The target is an antibiotic biosynthesis monooxygenase from Pontixanthobacter.

Target sequence: MITVIGKIKLPVDQVEKAREALVKAVAATRAEEGCIEYNFAEDVTEPGVLRISEVWDSKERLAPHFKSAHMVEFMTVAATLDVTERKVTMYEVSGSTPL

Starting minibinder: GGFGGFFVDKFLETFVKDYARKNKKLRRLKREVKKKGKATLEFFKLQDEFFDRVDEKKDTFKSKEEYEEWKIEVLIEFLEKVLKQ

Predicted structure:
Amino acid sequence: MITVIGKIKLPVDQVEKAREALVKAVAATRAEEGCIEYNFAEDVTEPGVLRISEVWDSKERLAPHFKSAHMVEFMTVAATLDVTERKVTMYEVSGSTPL
Amino acid sequence: GGFGGFFVDKFLETFVKDYARKNKKLRRLKREVKKKGKATLEFFKLQDEFFDRVDEKKDTFKSKEEYEEWKIEVLIEFLEKVLKQ
Repeated sequence: MITVIGKIKLPVDQVEKAREALVKAVAATRAEEGCIEYNFAEDVTEPGVLRISEVWDSKERLAPHFKSAHMVEFMTVAATLDVTERKVTMYEVSGSTPL
Repeated sequence: GGFGGFFVDKFLETFVKDYARKNKKLRRLKREVKKKGKATLEFFKLQDEFFDRVDEKKDTFKSKEEYEEWKIEVLIEFLEKVLKQ
């Protein structure tokens, strides 16, 4: 089991375009086998900042995720966005509360 | 940069970080890809090939140590190709 925590910062005027594309990508990702959580959230105190949280039953699930039609489609829109800050960390989790 | 760089960083964080702690060349390559790497069609093609190679071979090694040494070599090859694009 892994948790992925991330941050991206966009120009404020690009957030709506990102949001529109992310709604579809997030819905499709949540339906993937092994996806436990997949979230993009706007930071209420930092305009243009999106906070990312993901939980997958294994890190190997990220291979079919990166190859998925919905992620390939999202990357087309993502190429038009100007990210000014980005950070991501993966944590391996040995124990958690049962789901 | 760009939003695609987040996905490059996610790959490095997920599949490279722990091996880079064990191998000086891989640590250098990870740092260079993080600085220069772009989420191009070639990057995603190379990433797909990496995952396919690992999936095909993961159960063929005599020990975990041999698998991990091989995986470090494959990661080096992959990151070198990413830097050449």

The structures and effects described here are predictions from a structural model, plausible but not verified by experiment.

## Variant 1

G1Q+D9H+F15K is predicted to be strongly deleterious relative to the starting design, our first template. Binder G1 only grazes target R86, but on helix 1, D9 forms a salt bridge with that arginine and F15 rests against target K59 and L62. The variant cannot be placed reliably; removing the acid and bringing a lysine near target K59 may both cost something.

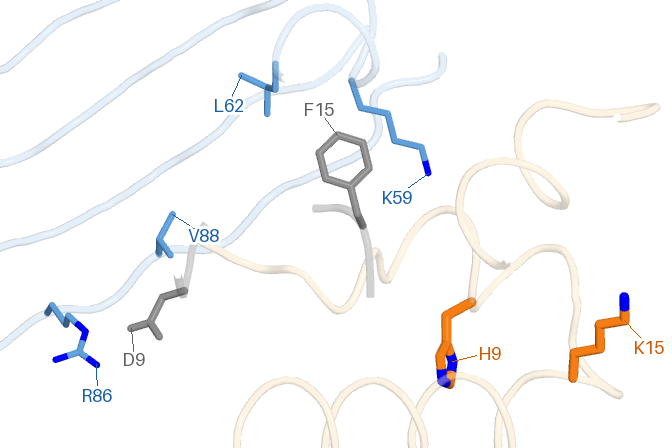
F15K and D9H laid onto the template's pose, with old side chains gray, new ones orange, and target K59, L62, R86 and V88 blue. In every panel, a dashed line is a polar contact in that particular model; the text counts only contacts that most of the models share.

## Variant 2

With F6M+T14L+F51M, predicted affinity is much lower. In the template, F6 lies on target I8, I52, R86 and V88, T14 meets target L62, and F51, on helix 3, covers target A63 and F66. No dependable binding mode emerges, perhaps because flexible methionines replace flat rings poorly.

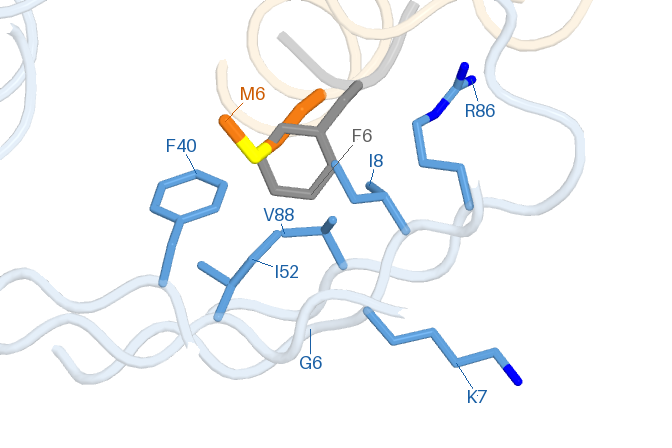
F6M near target I8, I52, R86 and V88.

## Variant 3

The predicted effect of D9E+K10R+K17E is negative. Binder D9 and K10 pair with target R86 and E54, while binder K17 hydrogen-bonds to the backbone of target M90. Two swaps keep their charge but change reach, and the third reverses it. With the new placement uncertain, the cause stays open.

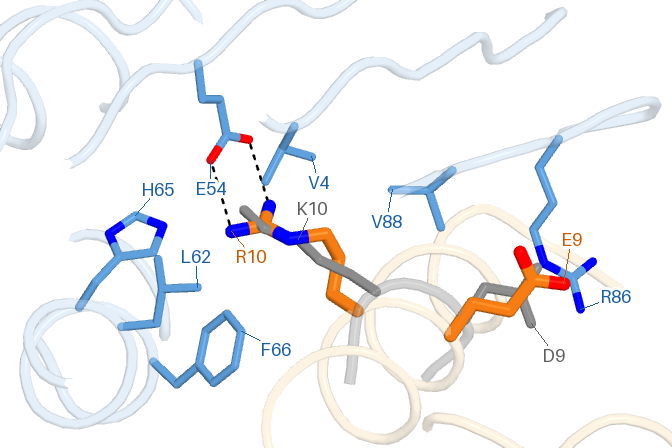
K10R and D9E near target E54, L62, F66 and R86.

## Variant 4

F3M+F6A+F51I has a strongly negative predicted effect. Binder F3 normally occupies a hydrophobic pocket lined by target I8, F40, F74, A78, L81 and V83. Removing its ring along with those at binder positions 6 and 51 probably strips away too much packing, though the new contacts cannot be trusted.

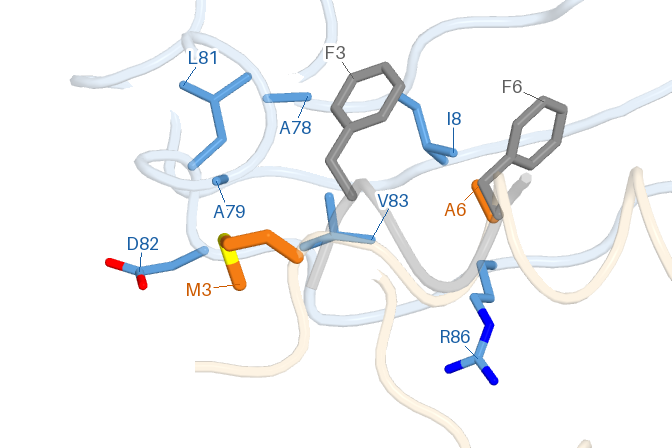
F3M and F6A near target I8, A78, L81, V83 and R86.

## Variant 5

Predicted affinity is far lower for E13F+T14Q. The template's E13 lies along target V88, T89 and M90, and its T14 touches target L62. Both replacements are larger and might crowd helix 1 against the target, but there is no reliable pose to confirm that.

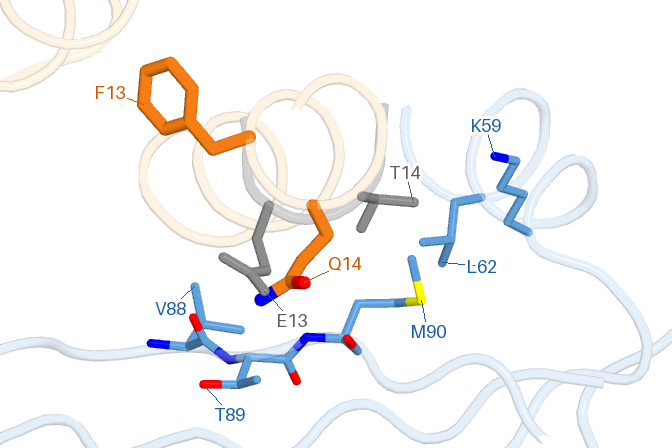
E13F and T14Q laid onto the template's pose, near target K59, L62, V88, T89 and M90.

## Variant 6

E13K+F44L is predicted to be deleterious. One swap reverses a charge beside target V88 to M90; the other removes the helix 3 ring that leans on target M75. The model leaves the binder's position unresolved, and either swap could be responsible.

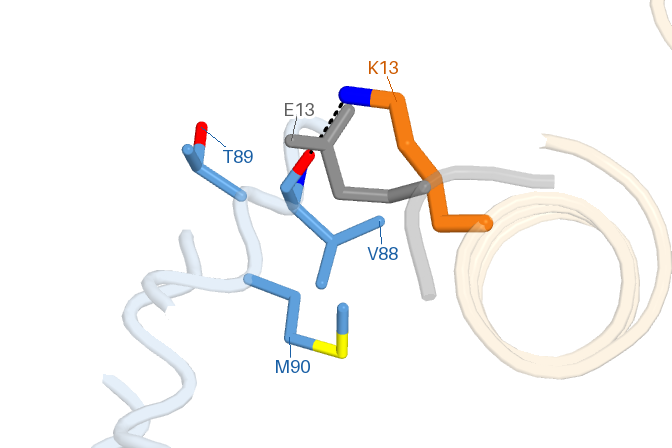
E13K beside target V88, T89 and M90.

## Variant 7

For F44L+F51Y, predicted affinity is lower. Leucine again offers target M75 a smaller partner, and tyrosine adds a hydroxyl to the ring against target A63 and F66. Burying an unpaired hydroxyl is generally costly, though the docking is too doubtful to say that happens here.

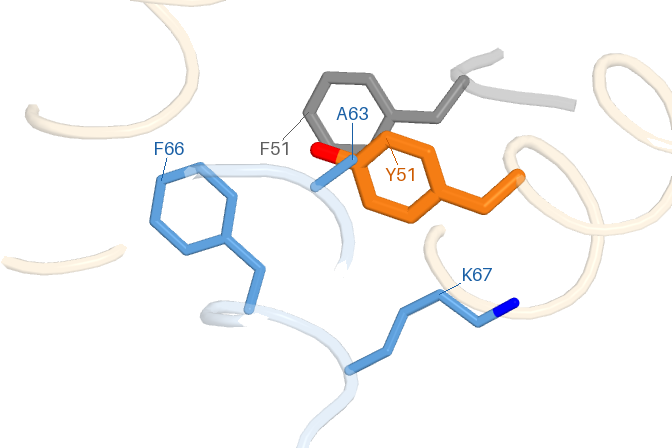
F51Y beside target A63, F66 and K67.

## Variant 8

G2V+F7Y+D52Y gives a negative predicted effect. Binder G2 skims target L81, V83 and R86, binder F7 nestles among target M71, F74 and M75, and binder D52 pairs with target K67. Without a settled pose, a stiffer loop, a hydroxyl in a greasy patch and a lost salt bridge are all candidates.

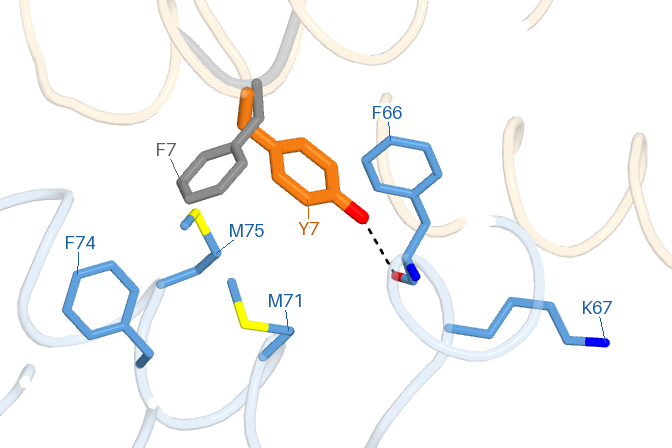
F7Y among target F66, M71, F74 and M75.

## Variant 9

D9N+K17E is predicted to be neutral, and the template stays. The salt bridge to target R86 and the hydrogen bond to target M90 both disappear, along with some packing. Meanwhile, binder F3 and G4 gain backbone hydrogen bonds to target L81 and A78, and binder T14 reaches target M90. Either the lost polar contacts matter little, or the new contacts compensate.

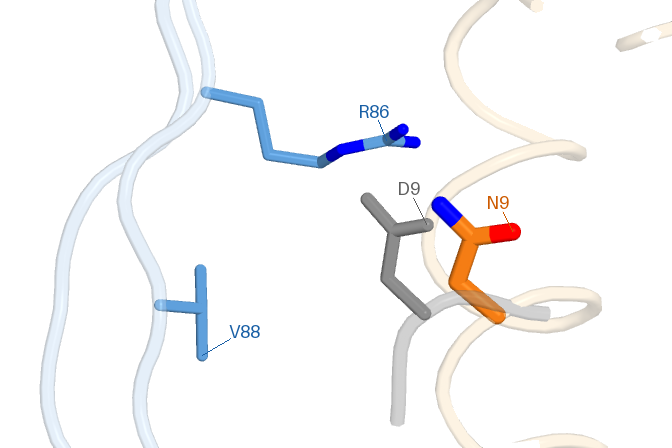
D9N beside target R86 and V88.

## Variant 10

The predicted effect of F6L+K17R+F44Y is negative. Leucine replaces the ring over target I8 and V88, while the other swaps alter the partners of target M90 and M75. The resulting complex is poorly defined, but the outcome fits a preference for an aromatic residue at binder position 6.

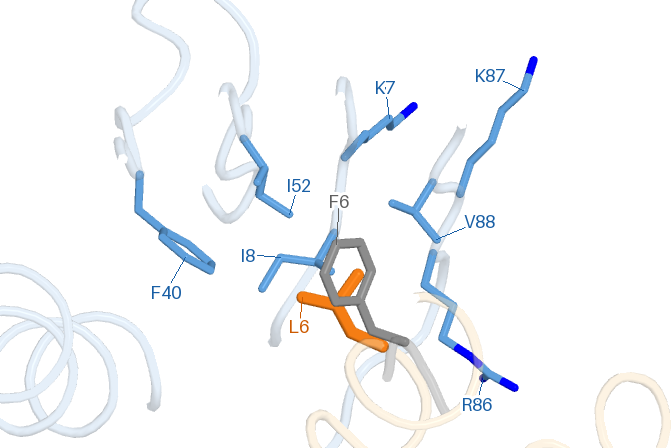
F6L near target I8, I52, R86 and V88.

## Variant 11

With F3M+D9E+E13I, predicted affinity is lower. Methionine may fill the pocket around target F40 and F74 less well than phenylalanine. However, the side chains facing target R86 and V88 change too, and no trustworthy pose helps separate the effects.

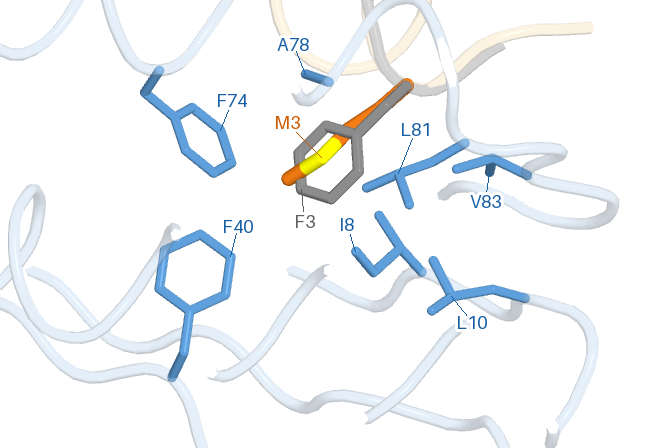
F3M among target I8, F40, F74, A78, L81 and V83.

## Variant 12

G4L+K10L is predicted to be strongly beneficial, and it becomes the template. Binder G4 has no stable partner, whereas L4 packs against M75, A78 and A79 on a target helix. Binder L10 gives up the lysine's salt bridge to target E54, keeps target L62 and F66, and adds target V4. Elsewhere, binder L41 settles onto target M75 and T76, while binder K17 loses its hydrogen bond.

Leucine favors a helix more than glycine does, and the largely nonpolar surroundings of position 10 probably suit it better than a charge. Either swap, or both, could supply the gain.

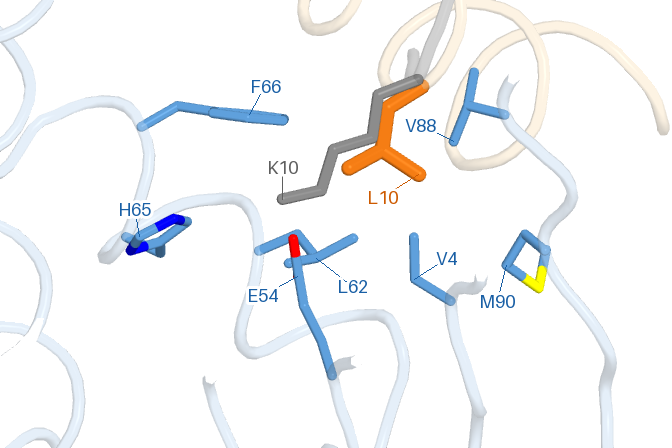
K10L among target V4, E54, L62 and F66.

## Variant 13

Predicted affinity is higher with F3W+F6Y+D48N, and all three swaps carry forward. Binder W3 keeps the phenylalanine's pocket contacts and also reaches target L10, A18, L22 and L50, suggesting that the pocket has room for the larger ring. Binder Y6 keeps its packing and adds target K87, while binder N48 rests on target K67, which the aspartate only brushes. Binder L4 loses target A78. Better pocket filling is an attractive explanation, although F3W is not tested alone.

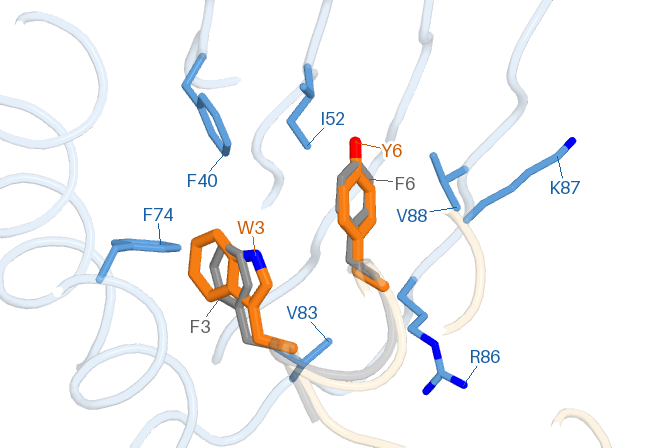
F3W and F6Y near target F40, I52, F74, V83, K87 and V88.

## Variant 14

Q47E+F51Y has a strongly negative predicted effect. In the template, both Q47 and F51 press against target F66. Afterwards, E47 hardly reaches it and Y51 retains only target A63 and K67. Binder Y6 also shifts, leaving target G6 and I8 and hydrogen-bonding to target E54. A charge and a hydroxyl plausibly make helix 3 a poorer cover for the nonpolar ring of target F66.

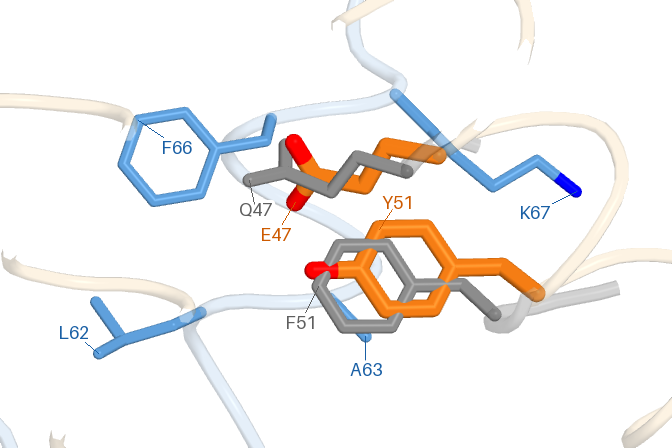
F51Y and Q47E near target L62, A63, F66 and K67.

## Variant 15

Y6I+F51N+D55P is predicted to be strongly deleterious. Binder I6 touches target R86 and V88 but misses target G6, I8 and I52, which the tyrosine reaches. Binder N51 loses target F66 and K67 and only grazes target A63. Proline removes the salt bridge from binder D55 to target K67 and may distort helix 3. Binder F7 and F11 pick up target F66, apparently without making up the loss.

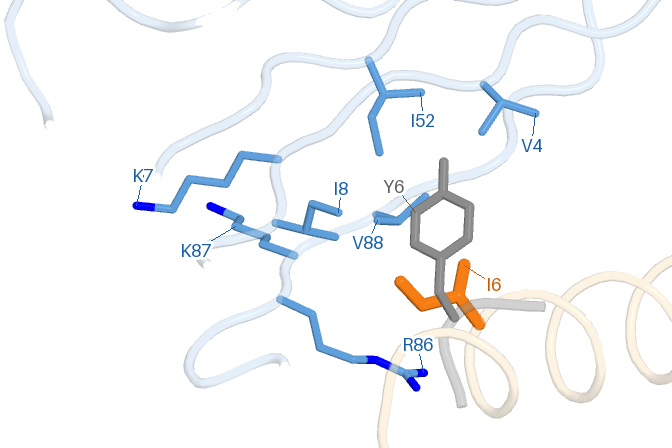
Y6I near target I8, I52, R86 and V88.

## Variant 16

For G5Q+F7I+L10P, predicted affinity is much lower. The template's G5 backbone hydrogen-bonds to target R86, its F7 meets target M71, F74 and M75, and its L10 meets target V4, L62, F66 and V88. The variant finds no convincing placement. Proline within helix 1 is an obvious suspect, since it lacks the amide hydrogen a helix needs, but the other swaps may contribute.

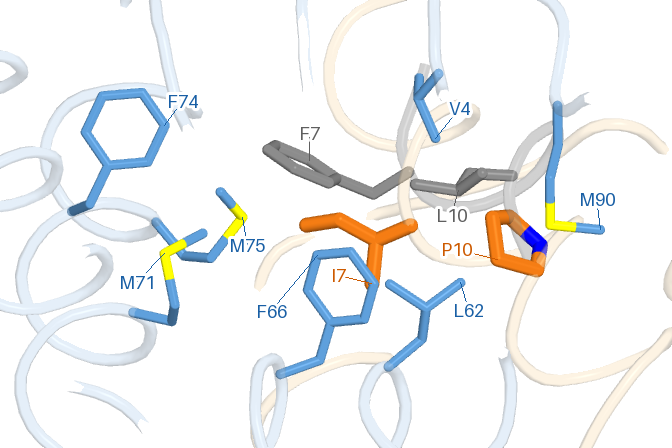
F7I and L10P near target V4, L62, F66, M71, F74 and M75.

## Variant 17

The predicted effect of L4N+Y6F+F7L is strongly negative. Binder N4 gains a hydrogen bond to the backbone of target M75 but loses target A79, and binder L7 no longer reaches target F74. Binder F6 preserves the tyrosine's packing, so the reduced hydrophobic contact at positions 4 and 7 seems the likelier cause.

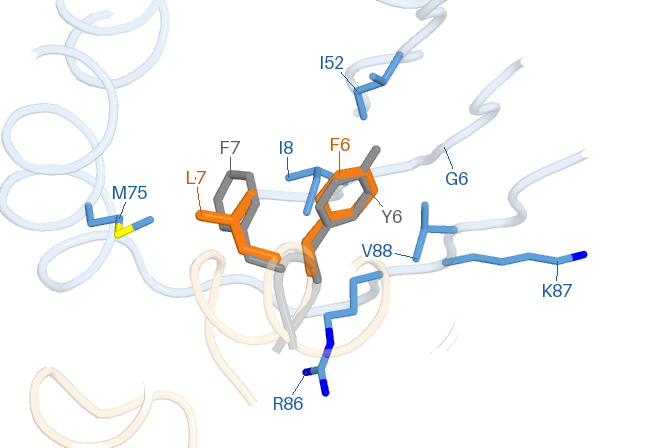
Y6F and F7L near target I8, I52, M75, R86 and V88.

## Variant 18

T14V+Q47M+K71Y is predicted to be beneficial, making it the new template. Binder V14 replaces threonine's hydroxyl with a methyl, keeps target K59 and trades target L62 for M90. Binder M47 stays on target F66, offering that ring a less polar partner. Binder position 71, on helix 4, has no lasting target contact before or after, so contacts cannot explain any role it has.

Binder G2 and Y6 gain hydrogen bonds to target R86 and E54, while Y6 leaves target G6 and I52. Both bonds also appear in variant 14, so they do not guarantee a gain.

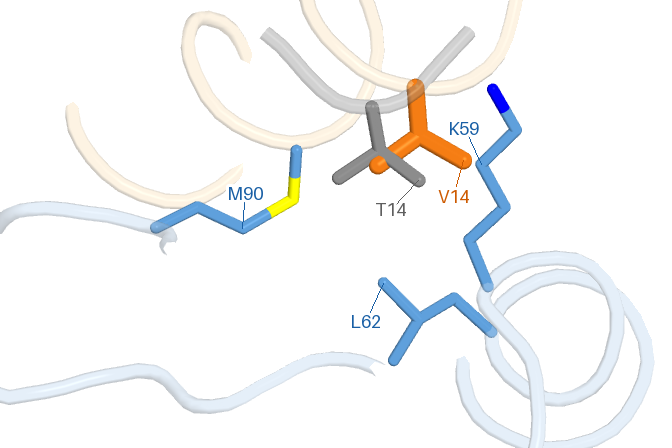
T14V beside target K59, L62 and M90.

## Variant 19

With V14L+L41M, predicted affinity is lower. Binder L14 keeps target M90 and exchanges target K59 for I2 and L62, while binder L10 loses its own contact with target L62, as though the two leucines compete. Binder M41 holds target M75 but gives up target T76 and A79. Either change could account for the result.

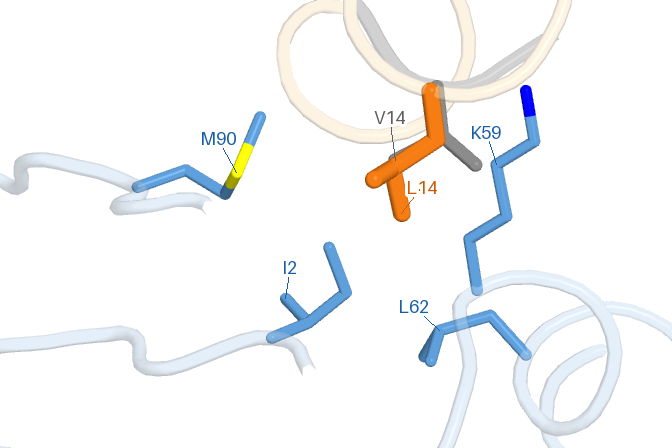
V14L beside target I2, K59, L62 and M90.

## The final design

The best design is variant 18, carrying F3W+G4L+F6Y+K10L+T14V+Q47M+D48N+K71Y. Its predicted affinity is much higher than the starting design's, and its interface is modelled with confidence.

Final sequence: GGWLGYFVDLFLEVFVKDYARKNKKLRRLKREVKKKGKATLEFFKLMNEFFDRVDEKKDTFKSKEEYEEWYIEVLIEFLEKVLKQ

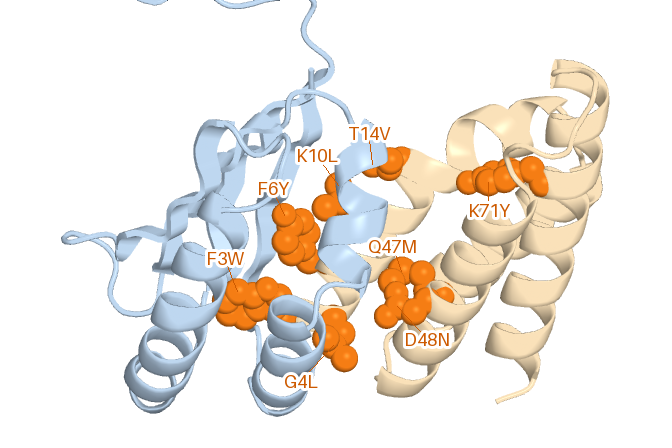
The final complex, with the target pale blue, the binder pale orange, and side chains that differ from the start as orange spheres.

## What this target wants

The predictions favor a hydrophobic face on binder helix 1, though swaps always come in groups, so each positional preference is an inference. Position 3 suits a large aromatic, with tryptophan filling the pocket around target F40 and F74. Position 6 suits tyrosine or phenylalanine against the target's strands, and position 7 phenylalanine against target M71, F74 and M75. Leucines at 4 and 10 together bring the largest predicted gain, and a compact valine fits at 14.

On binder helix 3, the predictions favor L41 and F44 around target M75, and M47 and F51 over target F66. At the polar edge, the final binder's D9 pairs with target R86, its D18 with target K59, and its D52 and D55 with target K67, although the D9 bridge appears replaceable.

The predictions argue against removing the rings at binder positions 3, 6, 7 and 51, and against adding a hydroxyl at 7 or 51. Variants with asparagine at 4, larger residues at 14, an acid at 47 or proline in either contacting helix are also predicted to bind more weakly.